# Reshaping a minibinder against ribonuclease HII

The target was ribonuclease HII from Alphaproteobacteria, an enzyme that cleaves RNA within RNA–DNA hybrids. Its binding site comprised an exposed strand, the neighboring helices and nearby loops.

Target sequence: MSRNIRNVLNMSDLPPQPNFSYELDLQNQGFFHIAGVDEVGRGPLAGPVVTAAVILSKDHSLDGLNDSKKLSVQKRNRLYCEILQSALAISIASICARAIDQSDIRKATLEAMRRCVMGLAVPAHYALIDGRDIPPHLPCPAKALVKGDQRSVSIAAASIVAKVTRDRMMEHAGQVYQGYGLEKHVGYATVAHRAAIAEYGPVIGLHRYSFALIKRYKEDIS

Starting binder, 65 residues: DEYISAIPKEDAEKVLDEALREWAKYLKDDPVDFIFYIDKDEDIVIAKIEVSSSSSSSLLVVKRR

Backbone model:
Amino acid sequence: MSRNIRNVLNMSDLPPQPNFSYELDLQNQGFFHIAGVDEVGRGPLAGPVVTAAVILSKDHSLDGLNDSKKLSVQKRNRLYCEILQSALAISIASICARAIDQSDIRKATLEAMRRCVMGLAVPAHYALIDGRDIPPHLPCPAKALVKGDQRSVSIAAASIVAKVTRDRMMEHAGQVYQGYGLEKHVGYATVAHRAAIAEYGPVIGLHRYSFALIKRYKEDIS
Amino acid sequence: DEYISAIPKEDAEKVLDEALREWAKYLKDDPVDFIFYIDKDEDIVIAKIEVSSSSSSSLLVVKRR
Repeated sequence: MSRNIRNVLNMSDLPPQPNFSYELDLQNQGFFHIAGVDEVGRGPLAGPVVTAAVILSKDHSLDGLNDSKKLSVQKRNRLYCEILQSALAISIASICARAIDQSDIRKATLEAMRRCVMGLAVPAHYALIDGRDIPPHLPCPAKALVKGDQRSVSIAAASIVAKVTRDRMMEHAGQVYQGYGLEKHVGYATVAHRAAIAEYGPVIGLHRYSFALIKRYKEDIS
Repeated sequence: DEYISAIPKEDAEKVLDEALREWAKYLKDDPVDFIFYIDKDEDIVIAKIEVSSSSSSSLLVVKRR
């Protein structure tokens, strides 16, 4: 009874801001290099899914880490630069729209997470993964944390790195494919984006043809 | 080992921004997966752009700290 009650309360207990408690607990168990992992870009109609893995230094304090969606653009960009400067290790991976279509968004996201953990030049001893799913074949033990970017500062840092990186990728894509508004909506299904797709058609290699709103245009191509 | 995180802000951000500009060049031809990481053992910063075809890849090696 008490064991079950404690487990339920821990799953629903969100701190006011992410903290270092998960990392410290793992370090007390002998896992010194703790990677936080998060993704951005599962929902957009266009562009890659992007993941980041971040190992923070214990000696650095990054004030104001939070869920990337709760930060102003200016504060997010400042924290992004601070994380790139101060983190012990960083890896970023993306998987393009064509690869998403050859698989699916869930599997592509997990593969990107695996790649960024594998890519860390300082090997992780343990990975804290945002969400419910753990990528297969990780080189270290891992734990999935629902709303992990609100619990772990390492996941919050990864969320910022992934968000700023993907936003900048979509700004570049908007310069290459003008008229869709990619630099503003970064590929999400806004009214403006859907209108541009209806007027100009989706772009092969950029728009995710496996997604419902885009799939209907496959017959127009073939 | 202890200094991989000490990469100067300007170098790391410049490397990543340069890698993203390089990634964008492939968007019209054959969009590719992107991997960025810091290779501590080689003491260099690596941005690697993998073309989805197994016959080609681009490697942007940027100066280490």

Initially, the binder's first helix lay against target Y80, M169 and H172, while its second strand paired with the target's backbone at I92 and S94. All structures and binding effects here were computed, and however plausible, none was measured. Swaps always refer to the binder, and each variant was built on the running best.

## 1. S5A/R21E/L27N

S5A/R21E/L27N was predicted to bind better than the start. Binder position 5 made no steady contact either way, and E21 lay against target H172 as arginine had. N27 gave up leucine's contacts with target A173, V176 and Y177, but the pose shifted, and binder D17 and K28 gained hydrogen bonds to H172 and Y177, respectively. The benefit may have come from this repositioning. All three swaps were carried forward.

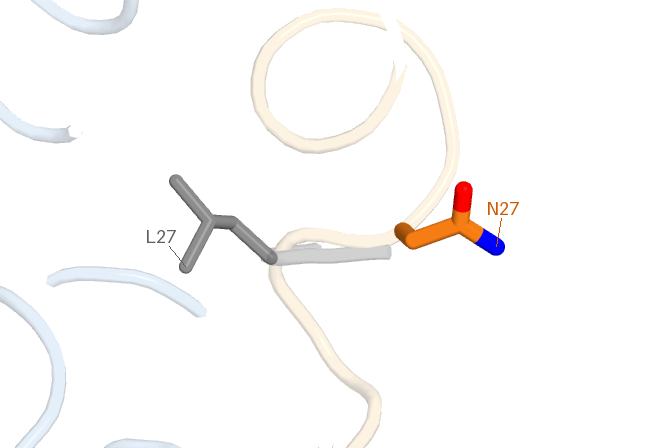
L27N with the old binder overlaid on the new pose, the old side chain gray and the new orange; target residues, blue in these close-ups, are too distant to appear. Here and below, any dashes link polar atoms that lie close in one sampled model; the text counts only contacts that most of the models share.

## 2. I35Q/I38L/V45N

With I35Q/I38L/V45N, computed binding stayed about level. Binder position 35 moved from target G119 to A93 and R115, position 38 switched backbone partners from L88 to I90, and position 45 still only grazed L84. The strand apparently could slide at little net cost. The running best was unchanged.

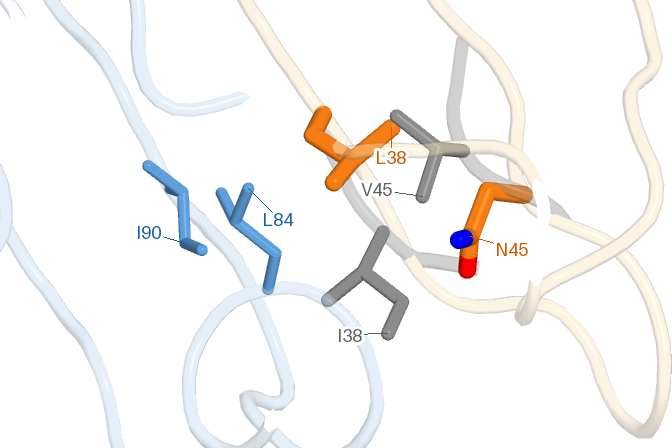
I38L and V45N near target L84 and I90, with the old binder overlaid on the new pose.

## 3. E13D/E21K/Y37S

E13D/E21K/Y37S was predicted to weaken binding. The shorter D13 kept the salt bridge to target R168 but lost glutamate's packing against Y80 and R168. Serine at binder position 37 gave up tyrosine's contacts with A121 and V122, while K21 still met H172. Lost side-chain reach plausibly mattered, although the pose also moved.

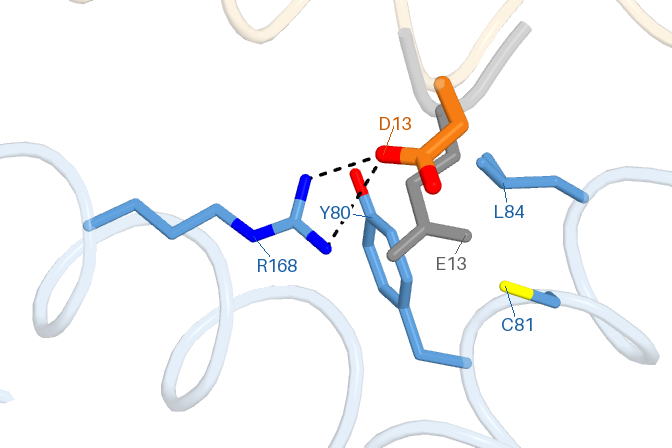
E13D beside target Y80, C81, L84 and R168.

## 4. A12Q/D17Q

Predicted affinity fell sharply with A12Q/D17Q. In the running best, the binder's helix had brushed target L84 through A12 and hydrogen-bonded to H172 through D17. The variant yielded no reliable pose, so crowding at position 12 and loss of the acid at 17 remained only possible explanations.

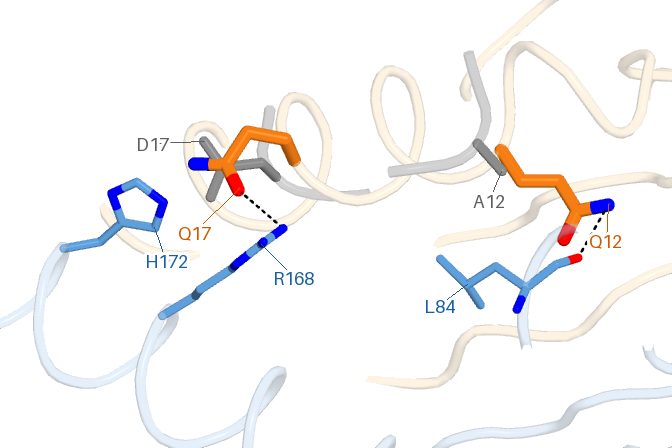
A12Q and D17Q with target L84, R168 and H172.

## 5. E2D/L20F/F34W

E2D/L20F/F34W was expected to hurt binding. Binder position 2 stayed off the interface, and F20 added target R168 to leucine's contacts with T165 and M169. W34 paired with S94 instead of I92, and the shifted binder lost its D29 salt bridge to R98 and its K28 hydrogen bond to Y177. The larger rings may have displaced it.

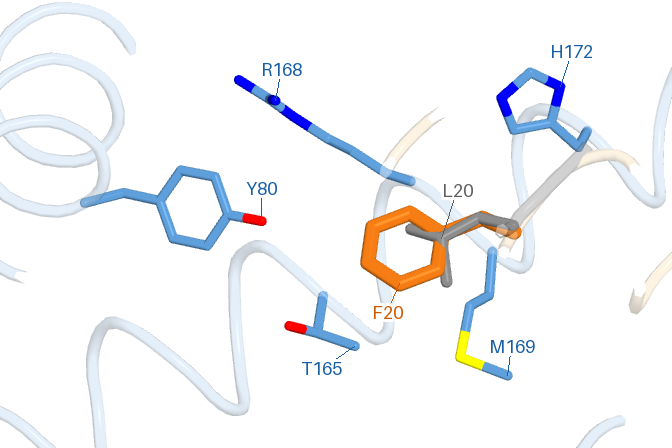
L20F among target Y80, T165, R168, M169 and H172.

## 6. I38F/S53A

Computed binding went up with I38F/S53A. On the binder's strand, F38 preserved isoleucine's backbone hydrogen bond to target L88 and added packing against that residue. Position 53, in a loop, made no steady contact before or after. The broad ring covering a nonpolar neighbor was therefore the likelier cause, though it was not tested alone. This became the running best.

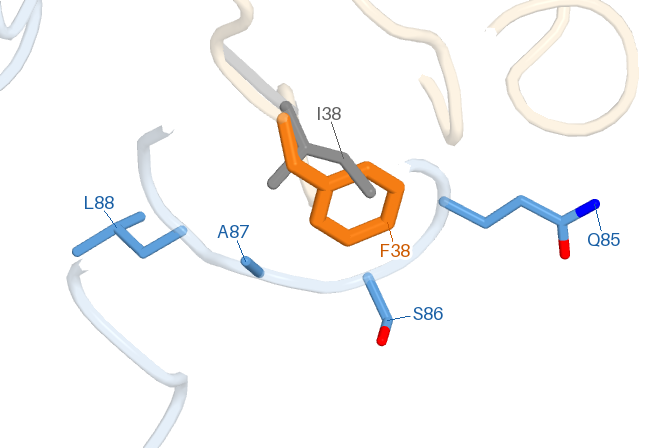
I38F alongside target Q85, S86, A87 and L88.

## 7. D30T/F34V/I35R

D30T/F34V/I35R was predicted to strengthen binding. Binder T30, like the aspartate, only skimmed target S94 and C96. V34, whose branched side chain suits strands, retained phenylalanine's backbone pairing and packing with I92. R35 reached A121 as well as G119, probably using its long nonpolar stem. Elsewhere, binder V32 gained contact with M169 and Y37 with L88. No single swap could be credited, and all three were kept.

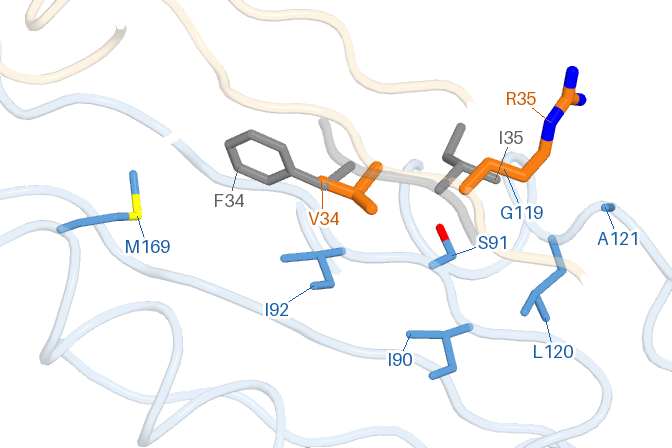
F34V and I35R facing target I90, S91, I92, G119, A121 and M169.

## 8. E13V/R35K/F36V

E13V/R35K/F36V was predicted to bind far worse. Valine at binder position 13 could not form glutamate's salt bridge to target R168, although binder D17 picked one up. K35 no longer reached A121, and V36 kept its backbone bond to I90 but lost phenylalanine's packing on L84. Since binder positions 12 and 13 also left L84, uncovering that leucine may have been costly.

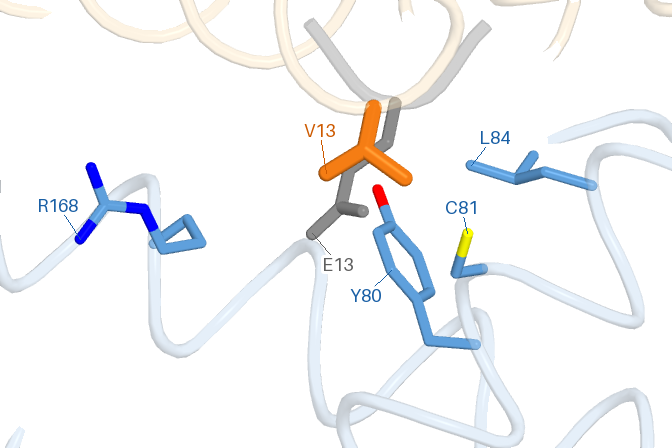
E13V near target Y80, C81, L84 and R168.

## 9. Y37I/K40R

Y37I/K40R sent computed binding steeply down. Binder Y37 had spanned target L88 and V122, whereas isoleucine met only A121. In the following loop, R40 rested on L88 in place of lysine's salt bridge to D59. Keeping hydrophobicity and charge was apparently no substitute for the original shapes.

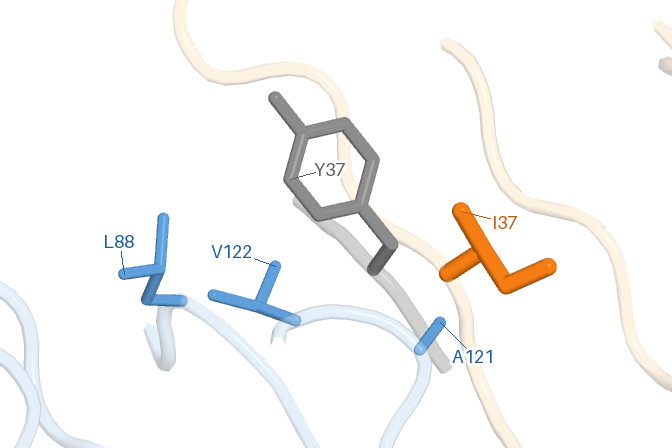
Y37I beside target L88, A121 and V122.

## 10. K9R/E21M/A24G

Predicted affinity fell with K9R/E21M/A24G. In the binder's helix, R9 and M21 kept their predecessors' contacts with target Q85 and H172, respectively. G24 lacked the methyl group that alanine had set against H172. Glycine also tends to destabilize helices, which may have added to this small contact loss.

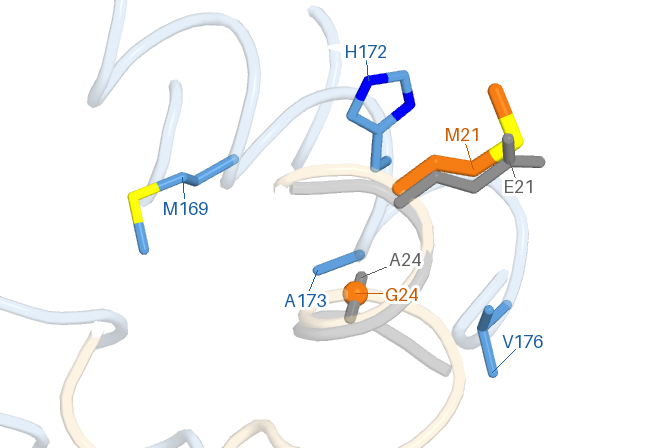
E21M and A24G near target M169, H172, A173 and V176.

## 11. Y37I/F38L/I44P

Y37I/F38L/I44P was expected to hurt binding badly. Binder I37 again traded target L88 and V122 for A121. L38 touched Q85 and S86 but lost phenylalanine's backbone bond to L88. Position 44 remained away from the target, though proline there could have disturbed the binder's third strand. Both variants carrying Y37I fared very poorly, casting suspicion on that swap.

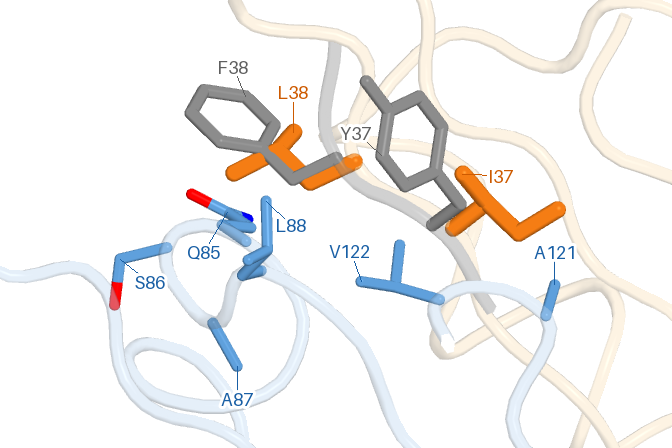
Y37I and F38L with target Q85, S86, L88, A121 and V122.

## 12. L20S/F38L/D39V

Computed binding dropped a long way with L20S/F38L/D39V. Binder S20 kept target M169 but lost leucine's contact with T165. L38 paired with I90 rather than L88, and V39 met A121 where aspartate had made no steady contact. As the pose shifted, binder K28 lost its hydrogen bond to Y177. Shrinking hydrophobic side chains on both helix and strand probably loosened the fit.

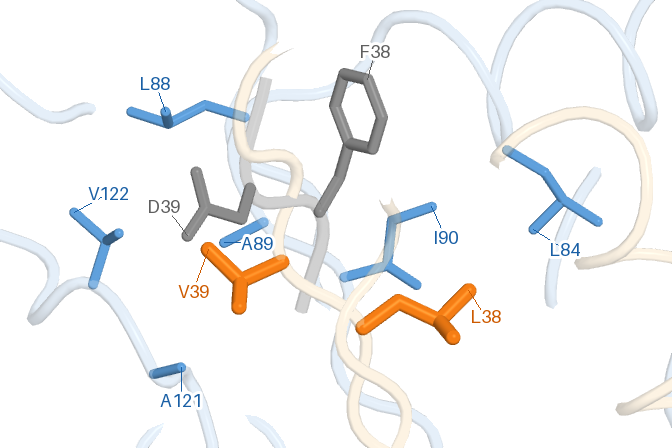
F38L and D39V near target L84, L88, I90 and A121, with the old binder overlaid on the new pose.

## 13. R35A/F36Y

R35A/F36Y was predicted to weaken binding greatly. Alanine at binder position 35 gave up arginine's packing on target G119 and A121. Y36 retained phenylalanine's L84 contact and backbone bond to I90, while binder Y37 lost L88. Truncating the arginine was the more visible loss, but placing a hydroxyl near nonpolar side chains could also have contributed.

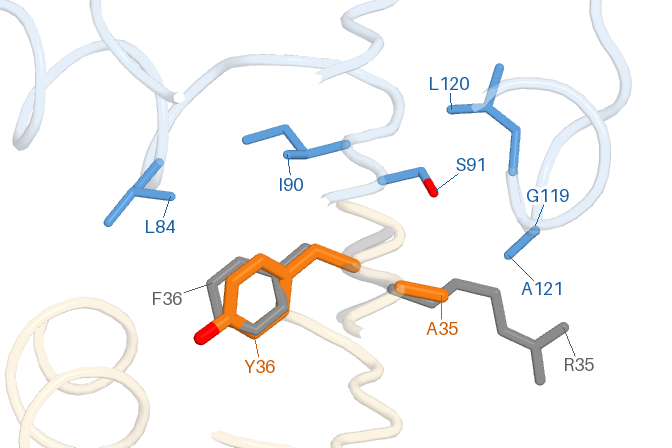
R35A and F36Y facing target L84, I90, S91, G119 and A121.

## 14. F38L/D39V/K40R

F38L/D39V/K40R was predicted to bind worse. Binder L38 again moved to target I90, and V39 gained A121. R40 lacked lysine's salt bridge to D59, instead hydrogen-bonding to the backbone of S86 and taking over the pairing with L88. These new bonds apparently did not repay the slipped strand and the loss of binder K28's contacts with Y177 and G205.

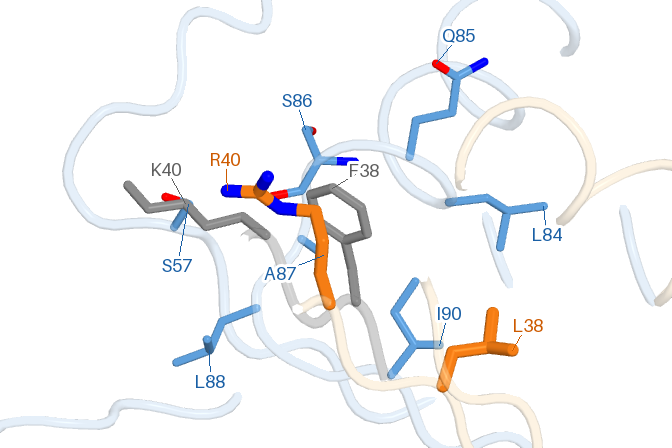
F38L and K40R near target L84, S86, L88 and I90, with the old binder overlaid on the new pose.

## 15. L20S/D39V/K40R

With L20S/D39V/K40R, computed binding went down. Binder S20 again lost target T165, V39 made only glancing contacts, and R40 exchanged the D59 salt bridge for S86 and L88. The pose shifted even with F38 present. The decline was milder than in variant 12, hinting that L20S and F38L were especially costly together, though K40R also distinguished the two variants.

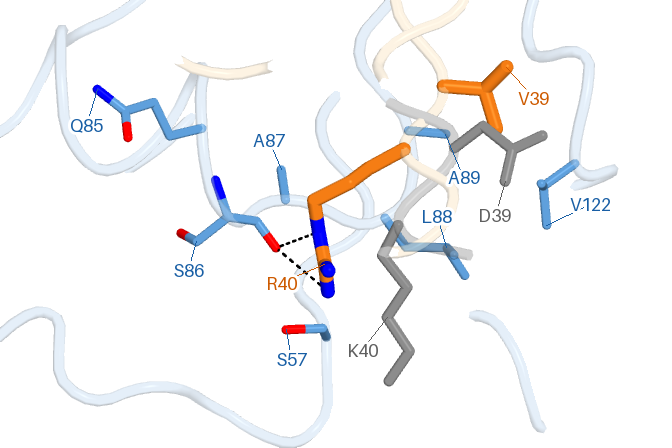
D39V and K40R near target S86, L88, A89 and V122, with the old binder overlaid on the new pose.

## What the target wants from a binder

The best design overall was variant 7, carrying S5A/R21E/L27N/D30T/F34V/I35R/I38F/S53A. It was predicted to bind far better than the start, with a confidently modelled interface.

Its sequence: DEYIAAIPKEDAEKVLDEALEEWAKYNKDTPVDVRFYFDKDEDIVIAKIEVSASSSSSLLVVKRR

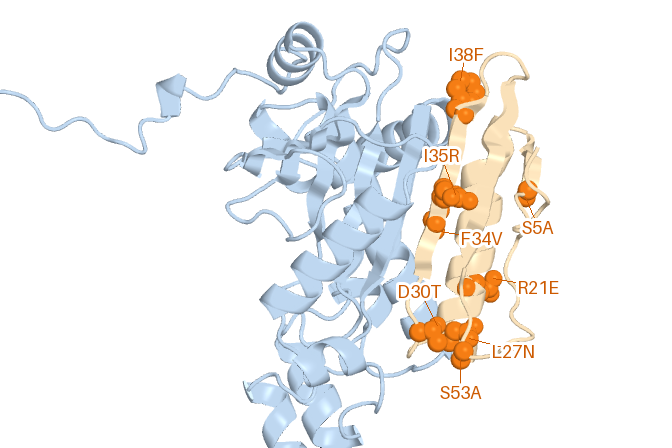
The whole final complex, with the target pale blue, the binder pale orange and side chains that differ from the start as orange spheres.

The predictions favored a binder strand whose positions 32, 34, 36 and 38 paired with target S94, I92, I90 and L88, respectively. Compact valine suited position 34, and long arginine at 35 reached G119 and A121. Aromatics were preferred next: F36 on target L84, Y37 across L88 and V122, and F38 near S86.

On the binder's helix, the predictions favored small A12 against target L84, glutamate at 13 for R168, D17 and A24 at H172, and leucine at 20 on T165 and M169, with W23 covering P48 and M169. Around the edges, binder D29, D33 and K40 complemented the charges of target R98, R115 and D59, while K28 hydrogen-bonded to Y177.

Because swaps always came in groups, the cautions apply most firmly to combinations. The predictions argued against shortening binder positions 13 or 35, removing the rings at 36 to 38, enlarging or shrinking L20, putting glycine at 24, replacing K40 with arginine, or placing glutamines at both 12 and 17.